# Reshaping a minibinder against a capsid protein

The target, a capsid protein or one domain of it: MKVIASVKPKMPCTAEPHPQKPGMALVRLFANVEPYEKSVDKTTVSGWTYNEYQLVVPWYPNLEKDVAAAYDSWLTSAKAAEYEKNQLSLLIAAQSDTDSMVVDQEYRLTLLELST

The starting binder, 94 residues long: GRRTVRLPNGIRIEYSENPDDEPIGIIIEDEDPANPPPGRSAEIAKKDGKWFVAFVYDDEPEVARISEAEVRRLLSMSAAEALDYVFRRYAREQ

The predicted pose of the binder on its target:
Amino acid sequence: MKVIASVKPKMPCTAEPHPQKPGMALVRLFANVEPYEKSVDKTTVSGWTYNEYQLVVPWYPNLEKDVAAAYDSWLTSAKAAEYEKNQLSLLIAAQSDTDSMVVDQEYRLTLLELST
Amino acid sequence: GRRTVRLPNGIRIEYSENPDDEPIGIIIEDEDPANPPPGRSAEIAKKDGKWFVAFVYDDEPEVARISEAEVRRLLSMSAAEALDYVFRRYAREQ
């Protein structure tokens, strides 16, 4: 996903313990780092745009070092994970359009049960 | 050097290593633990005594001026709610 930041990524990747998943790590990989500049209300705001890709993997010491040493391989895996997520989202959206009437009826039944 | 503080609502705050400095940036990501990576991202920054929000819309960087009161509200929301607010209010198609 293309993201925006006021600070340039210092390294091509980071790894940290996952904030919500014990024993897991959140790995971020950065690509296509480009500067931007916009004038807004007589102030020049500047920063960076880049593509950020993420993986969730088991945490271990030196994970960040290993990711940096094999950056291209990790980046390929992270891009594949993002593609798979996007394809799943498209499939769920297409199925949701078909099932909208059934879900609406279940919702109305749920609200009726809660109101009694 | 920098350090990152992660809030319980999913918002990240980046600081310099000097504890007296203002935050470098406030990063809001629509994190879904079941489905990484995040679907949306925005950053709040202060410059020249003014607050700004920056985000990518239609593959283009966008920046809008934002009030301190709005910044405080965003920091009390979930990351998903904060991103909904920012994109709905400040995307160019508005």

The binder lays its strands across the target's N-terminal stretch, M1 to V7, and a neighbouring strand surface that includes Y36, V40, V45 and T49. Target D41, T43 and T44 form a polar rim. Every structure and effect described here is computed rather than measured. Each candidate is built on the running best, initially the starting binder, and compared with it.

## E31->N and E43->R

Binder loop residue E31 grazes target H18, P19 and L26, while E43, on strand 4, rests against target A5 and hydrogen-bonds to S6. Predicted binding is about equal to that of the running best, so neither substitution is kept.

N31 reaches target M1, and R43 trades the S6 bonds for one to the target's I4 backbone. Binder R6 loses its salt bridge to target E16. Gains and losses may simply cancel.

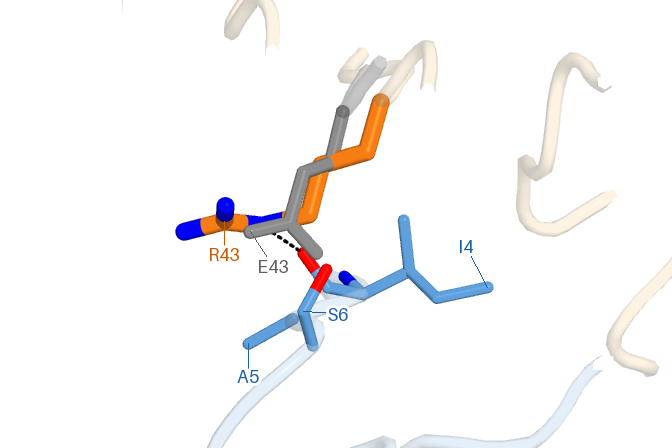
E43->R beside target I4, A5 and S6, with the old side chain gray, the new one orange and target residues blue. These views use one predicted model apiece and draw its polar contacts as dashes; the text follows the consensus of the predictions, so the two can differ.

## E29->R and V56->F

On binder strand 3, E29 pairs with target R28 but also lies near the like-charged E52. V56, on strand 5, touches target K2 and V3. The variant's modelled binding surpasses that of the running best, and both substitutions carry forward.

R29 forms a salt bridge with target E52 and lies against M1 and V3, while F56 extends its reach to target I4 and T49. Turning a repulsion into an attraction and covering more nonpolar surface could each help; the pair cannot separate them.

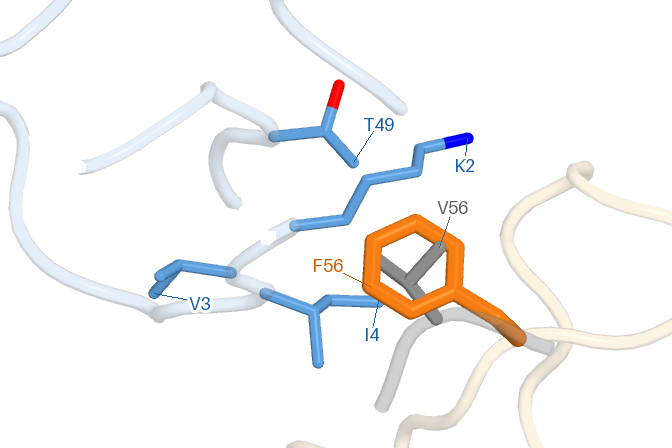
V56->F with target K2, V3, I4 and T49.

## R29->P and F52->Y

Binder R29 holds the bridge to target E52, and F52, on strand 5, sits on target V40, T43 and V45. Predicted binding deteriorates sharply, and the pair is dropped.

No reliable binding pose emerges. Proline removes the charge and a backbone NH from a strand, while tyrosine brings a hydroxyl to a largely nonpolar patch. Either could be responsible.

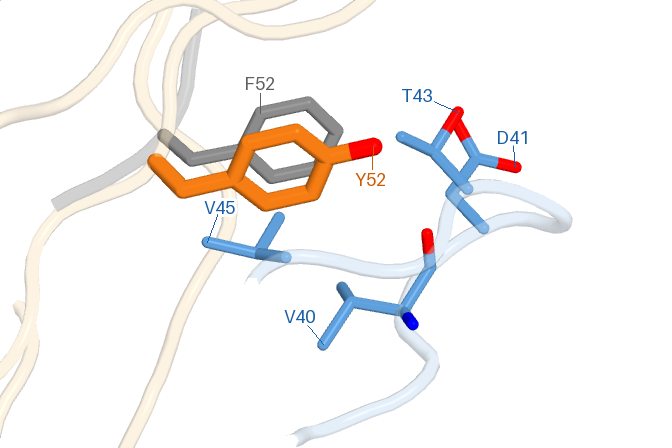
F52->Y superimposed on the earlier pose, with target V40, D41, T43 and V45.

## E31->G and A64->N

In the running best, binder E31 touches target M1, and A64, on strand 6, just brushes target V40. The calculation suggests poorer binding, so both stay as they were.

G31 has no lasting contact, N64 adds nothing, and binder R29 slips off target M1 and V3. A glycine may leave this loop too loose to support the packing around M1.

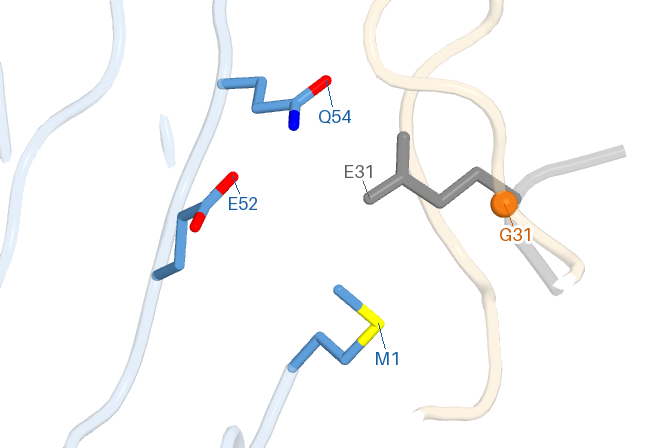
E31->G near target M1, E52 and Q54.

## R29->L and P61->K

Binder R29 pairs with target E52, and P61, on strand 6, nestles against target Y36 and T49. The candidate is predicted to underperform the running best by a wide margin and is set aside.

The model cannot place it with confidence. Leucine cannot make the salt bridge, and lysine puts a long, charged chain where a compact ring fitted, so there are two plausible causes.

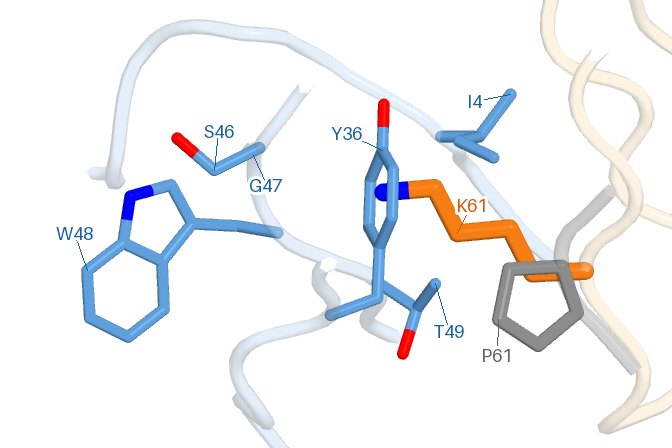
P61->K overlaid on the earlier pose, with target I4, Y36, S46, G47, W48 and T49.

## E22->K and F56->H

Binder E22 sits in a loop without any consistent target contact, whereas F56 covers target K2, V3, I4 and T49. Expected affinity comes out far behind, and the running best stands.

There is no dependable pose to inspect. I suspect the smaller, more polar histidine is a poor cover for this patch, although the charge reversal at 22 may contribute.

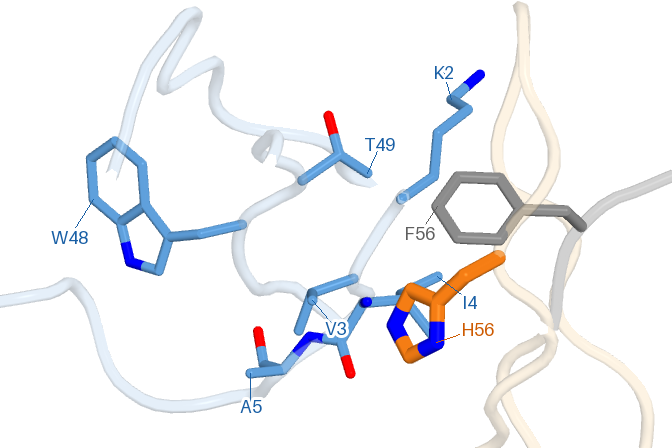
F56->H superimposed on the earlier pose, with target K2, V3, I4, A5, W48 and T49.

## E22->D and R88->K

Neither binder E22 nor R88, in helix 2, engages the target steadily. Predicted binding is essentially level with the running best, which is retained.

The new side chains also stay clear, though binder R29 loses touch with target M1. Charge-preserving substitutions away from the interface probably give the target little to notice.

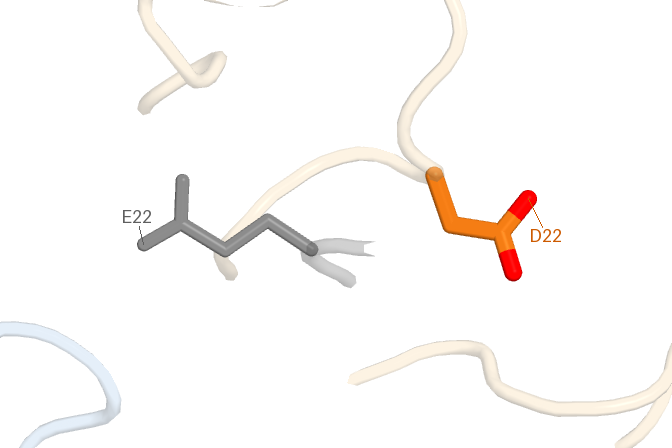
E22->D, with the old binder overlaid on the new pose and no target residue near enough to draw.

## P38->Y and S41->M

Binder loop residue P38 now has no stable contact, and S41, on strand 4, hydrogen-bonds to the target's I4 backbone. Modelled binding exceeds that of the running best, and both substitutions are adopted.

Y38 reaches N86 on a target helix, and M41 spreads over target M1, V3 and I4. Binder P61 also gains a backbone hydrogen bond to target K38. Flexible, nonpolar methionine seems well suited to the N-terminal strand, but tyrosine may share the credit.

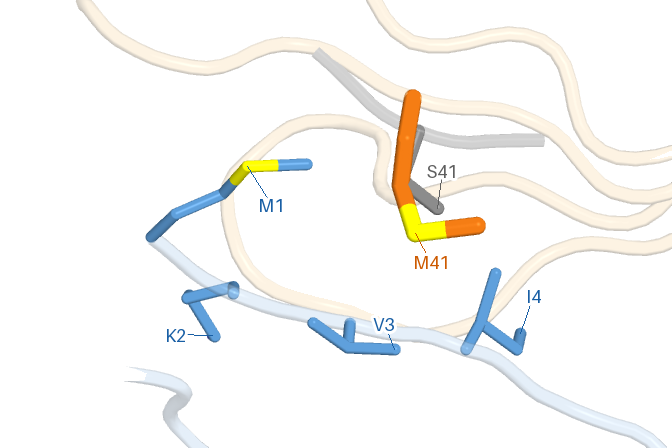
S41->M with target M1, K2, V3 and I4.

## E43->K and K47->Q

Both lie on binder strand 4: E43 bonds to the side chain and backbone of target S6, and K47 rests on target T43 and T44, bonding to the latter's backbone. Computed binding falls steeply, and neither is kept.

The binder shifts, with K43 now pairing with target E84 and Q47 meeting target S89 and I92. Binder D48, K50 and D59 each lose a contact. Since arginine at 43 was tolerated earlier, positive charge there is an incomplete explanation; giving up two anchors together may be the problem.

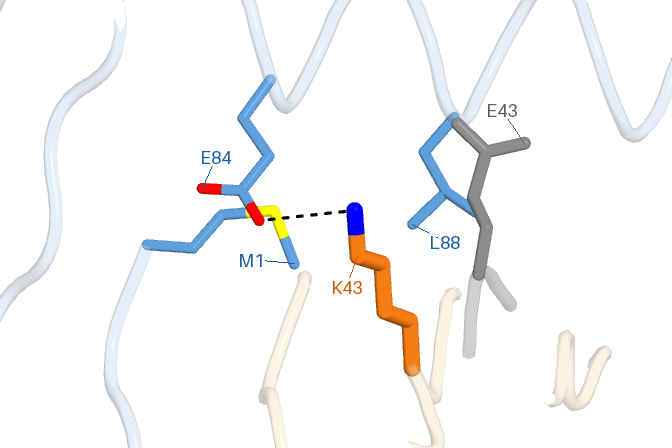
E43->K with target M1, E84 and L88, the old binder overlaid on the new pose.

## G25->N and E31->D

Binder G25, on strand 3, makes no regular contact, while E31 touches target M1 but sits close to the negative E52. The prediction points to better binding, and this becomes the running best.

N25 hydrogen-bonds to target S6, and the shorter D31 keeps M1 without crowding E52. The pose shifts, bringing binder P33 onto target K85 and L88, and P36 onto I92. The new bond, reduced repulsion and helix packing could all contribute.

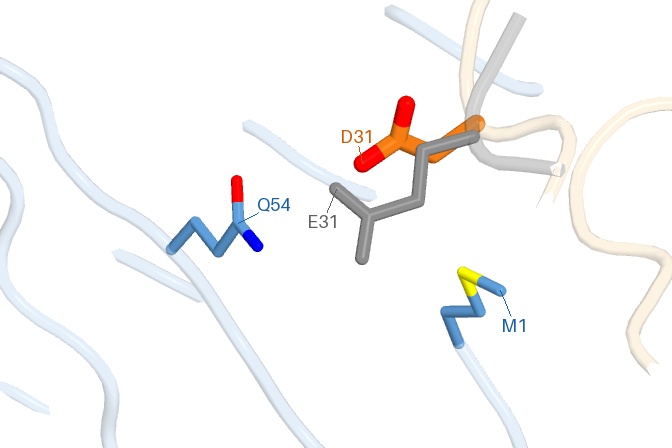
E31->D beside target M1 and Q54.

## R65->M and L75->I

Binder R65, on strand 6, forms a salt bridge with target D41; L75, in helix 1, has no steady partner on the target. This candidate is predicted to underperform the running best and is discarded.

M65 still touches D41 but cannot complement its charge, and I75 stays out of contact. The binder moves, and its P33 and P36 lose packing on the target helix. The missing bridge is the likelier cause, though an internal effect of I75 is possible.

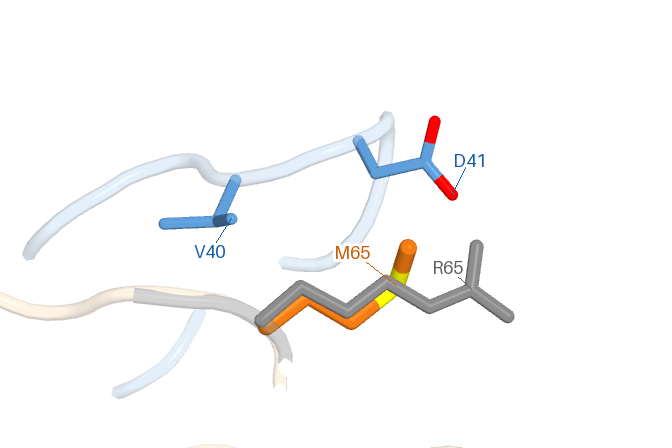
R65->M with target V40 and D41, the old binder superimposed on the new pose.

## R29->H and F52->A

Binder R29 contacts target M1 and E52, and F52 covers target V40, T43 and V45. Expected affinity lands well below the running best, so both residues are retained.

No convincing pose is found. Histidine is shorter than arginine and mostly neutral, and alanine presumably leaves the valines uncovered. Both substitutions tried at 52 accompany a change at 29, so its own importance remains uncertain.

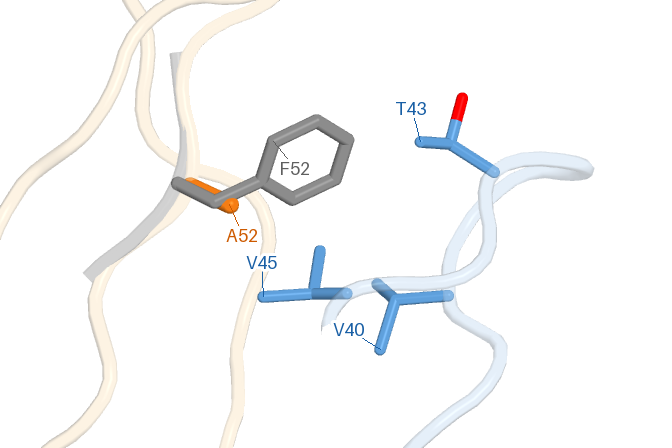
F52->A overlaid on the earlier pose, with target V40, T43 and V45.

## R2->L and Y38->R

Binder R2, on strand 1, currently has no persistent contact. Y38 by now lies along target E82, K85, N86 and S89, hydrogen-bonding to E82 and, through its backbone, to S89. Predicted binding is weaker, and the pair is not kept.

L2 finds target V7, but R38 disengages, and binder P33 and P36 lose helix contacts as the pose shifts. The tyrosine ring probably helps seat the whole loop in a way that flexible arginine does not.

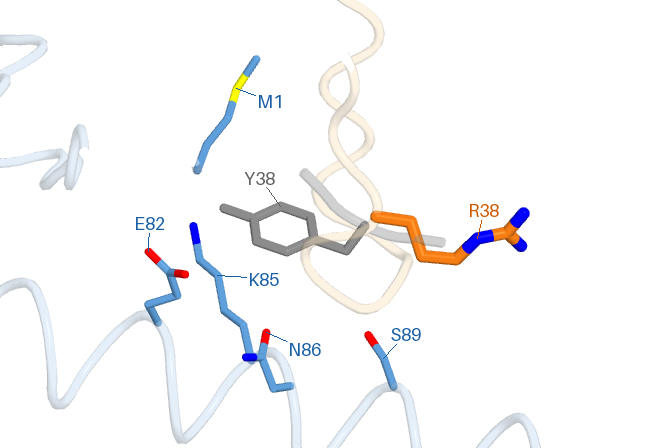
Y38->R with target M1, E82, K85, N86 and S89.

## R29->A and P33->D

Binder R29 bridges to target E52, while loop residue P33 lies against target K85, L88 and S89. Modelled binding trails the running best badly, and the candidate is dropped.

Its placement is too uncertain to read contacts from. Alanine gives up the bridge, and aspartate puts a charge beside the target's leucine while probably loosening the loop.

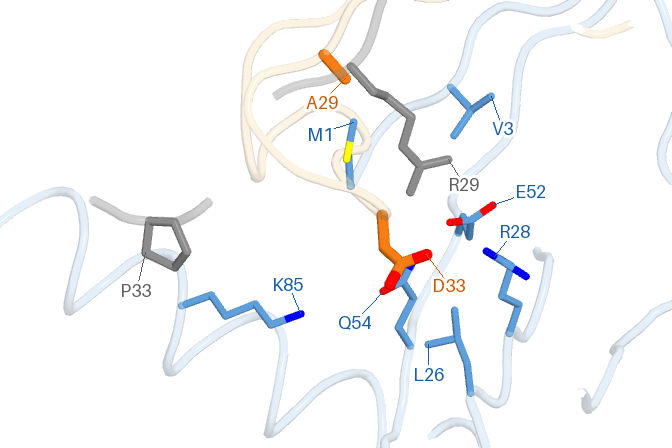
P33->D and R29->A superimposed on the earlier pose, with target M1, V3, L26, R28, E52, Q54 and K85.

## R29->K and P37->S

Binder R29 touches target M1 and pairs with E52; P37, in the loop, only skims target S89. Computed binding declines, leaving the running best unchanged.

K29 preserves both of arginine's contacts, and S37 makes none that last. Despite new polar contacts elsewhere, binder D31 leaves target M1, and P36 leaves target I92 and A93. Proline may have been holding the loop in shape, though lysine could also be an imperfect substitute.

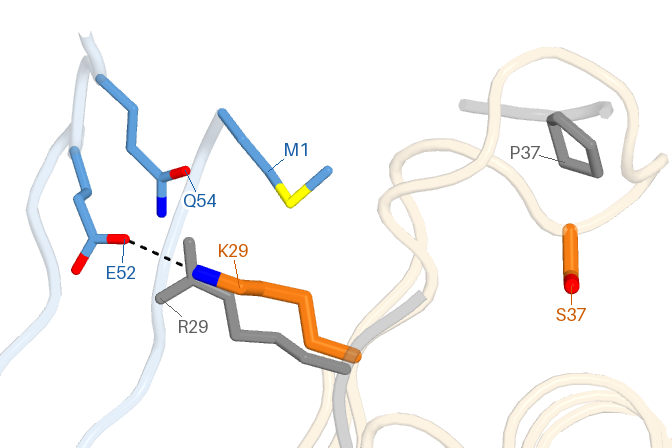
R29->K and P37->S with target M1, E52 and Q54, the old binder overlaid on the new pose.

## D32->L and M41->Y

Binder loop residue D32 has no steady contact, and M41 covers target M1, V3 and I4. The model suggests much poorer binding, and neither substitution is adopted.

L32 grazes target Q20, and Y41 touches only V3. In the shifted pose, binder R29 leaves target M1 and approaches the like-charged R28, and helix packing thins. A rigid ring may not fit where methionine could bend, though losing D32 might also disturb the loop.

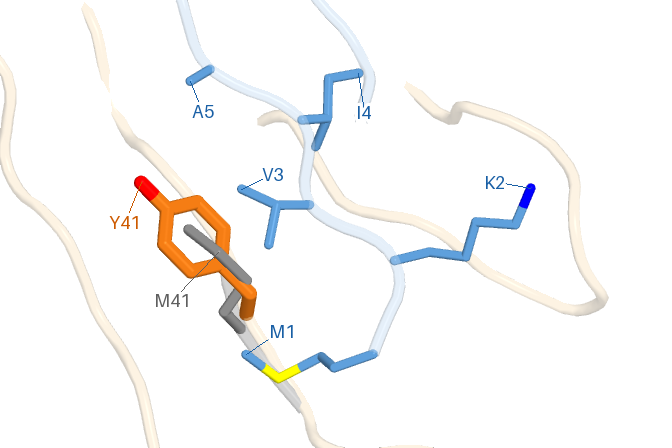
M41->Y with target M1, K2, V3, I4 and A5, the old binder superimposed on the new pose.

## What this target wants

The best design carries G25->N, E29->R, E31->D, P38->Y, S41->M and V56->F. Its interface is modelled with confidence, and its predicted binding is far better than the starting binder's.

Its sequence: GRRTVRLPNGIRIEYSENPDDEPINIIIRDDDPANPPYGRMAEIAKKDGKWFVAFFYDDEPEVARISEAEVRRLLSMSAAEALDYVFRRYAREQ

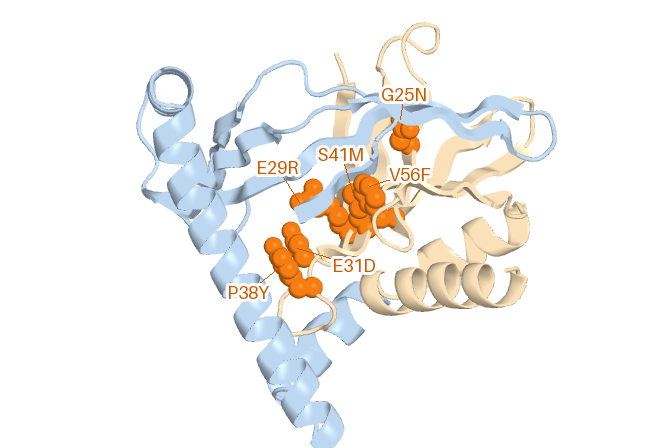
The whole final complex, target pale blue and binder pale orange, with side chains that differ from the start as orange spheres.

Because substitutions came in pairs, individual preferences are inferences. The predictions favor a nonpolar centre: flexible methionine at binder 41 and phenylalanine at 56 over the target's N-terminal strand, with binder F52, P61 and V63 covering the patch around target Y36, V40 and V45.

Around it they favor matched polar partners: arginine at binder 29 for target E52, arginine at 65 for target D41, asparagine at 25 and glutamate at 43 for target S6, and lysine at 47 for the target's T44 backbone. A short aspartate at binder 31 appears to suit target M1 while avoiding E52. Against the target helix, they favor a proline-rich binder loop, with P33, P36 and P37 retained and tyrosine at 38.

The changes to avoid, as far as these predictions go, are removing the positive charge at binder 29 or 65, putting polar or charged groups on the nonpolar patches, placing a bulky ring at 41, and loosening the loop from 31 to 38.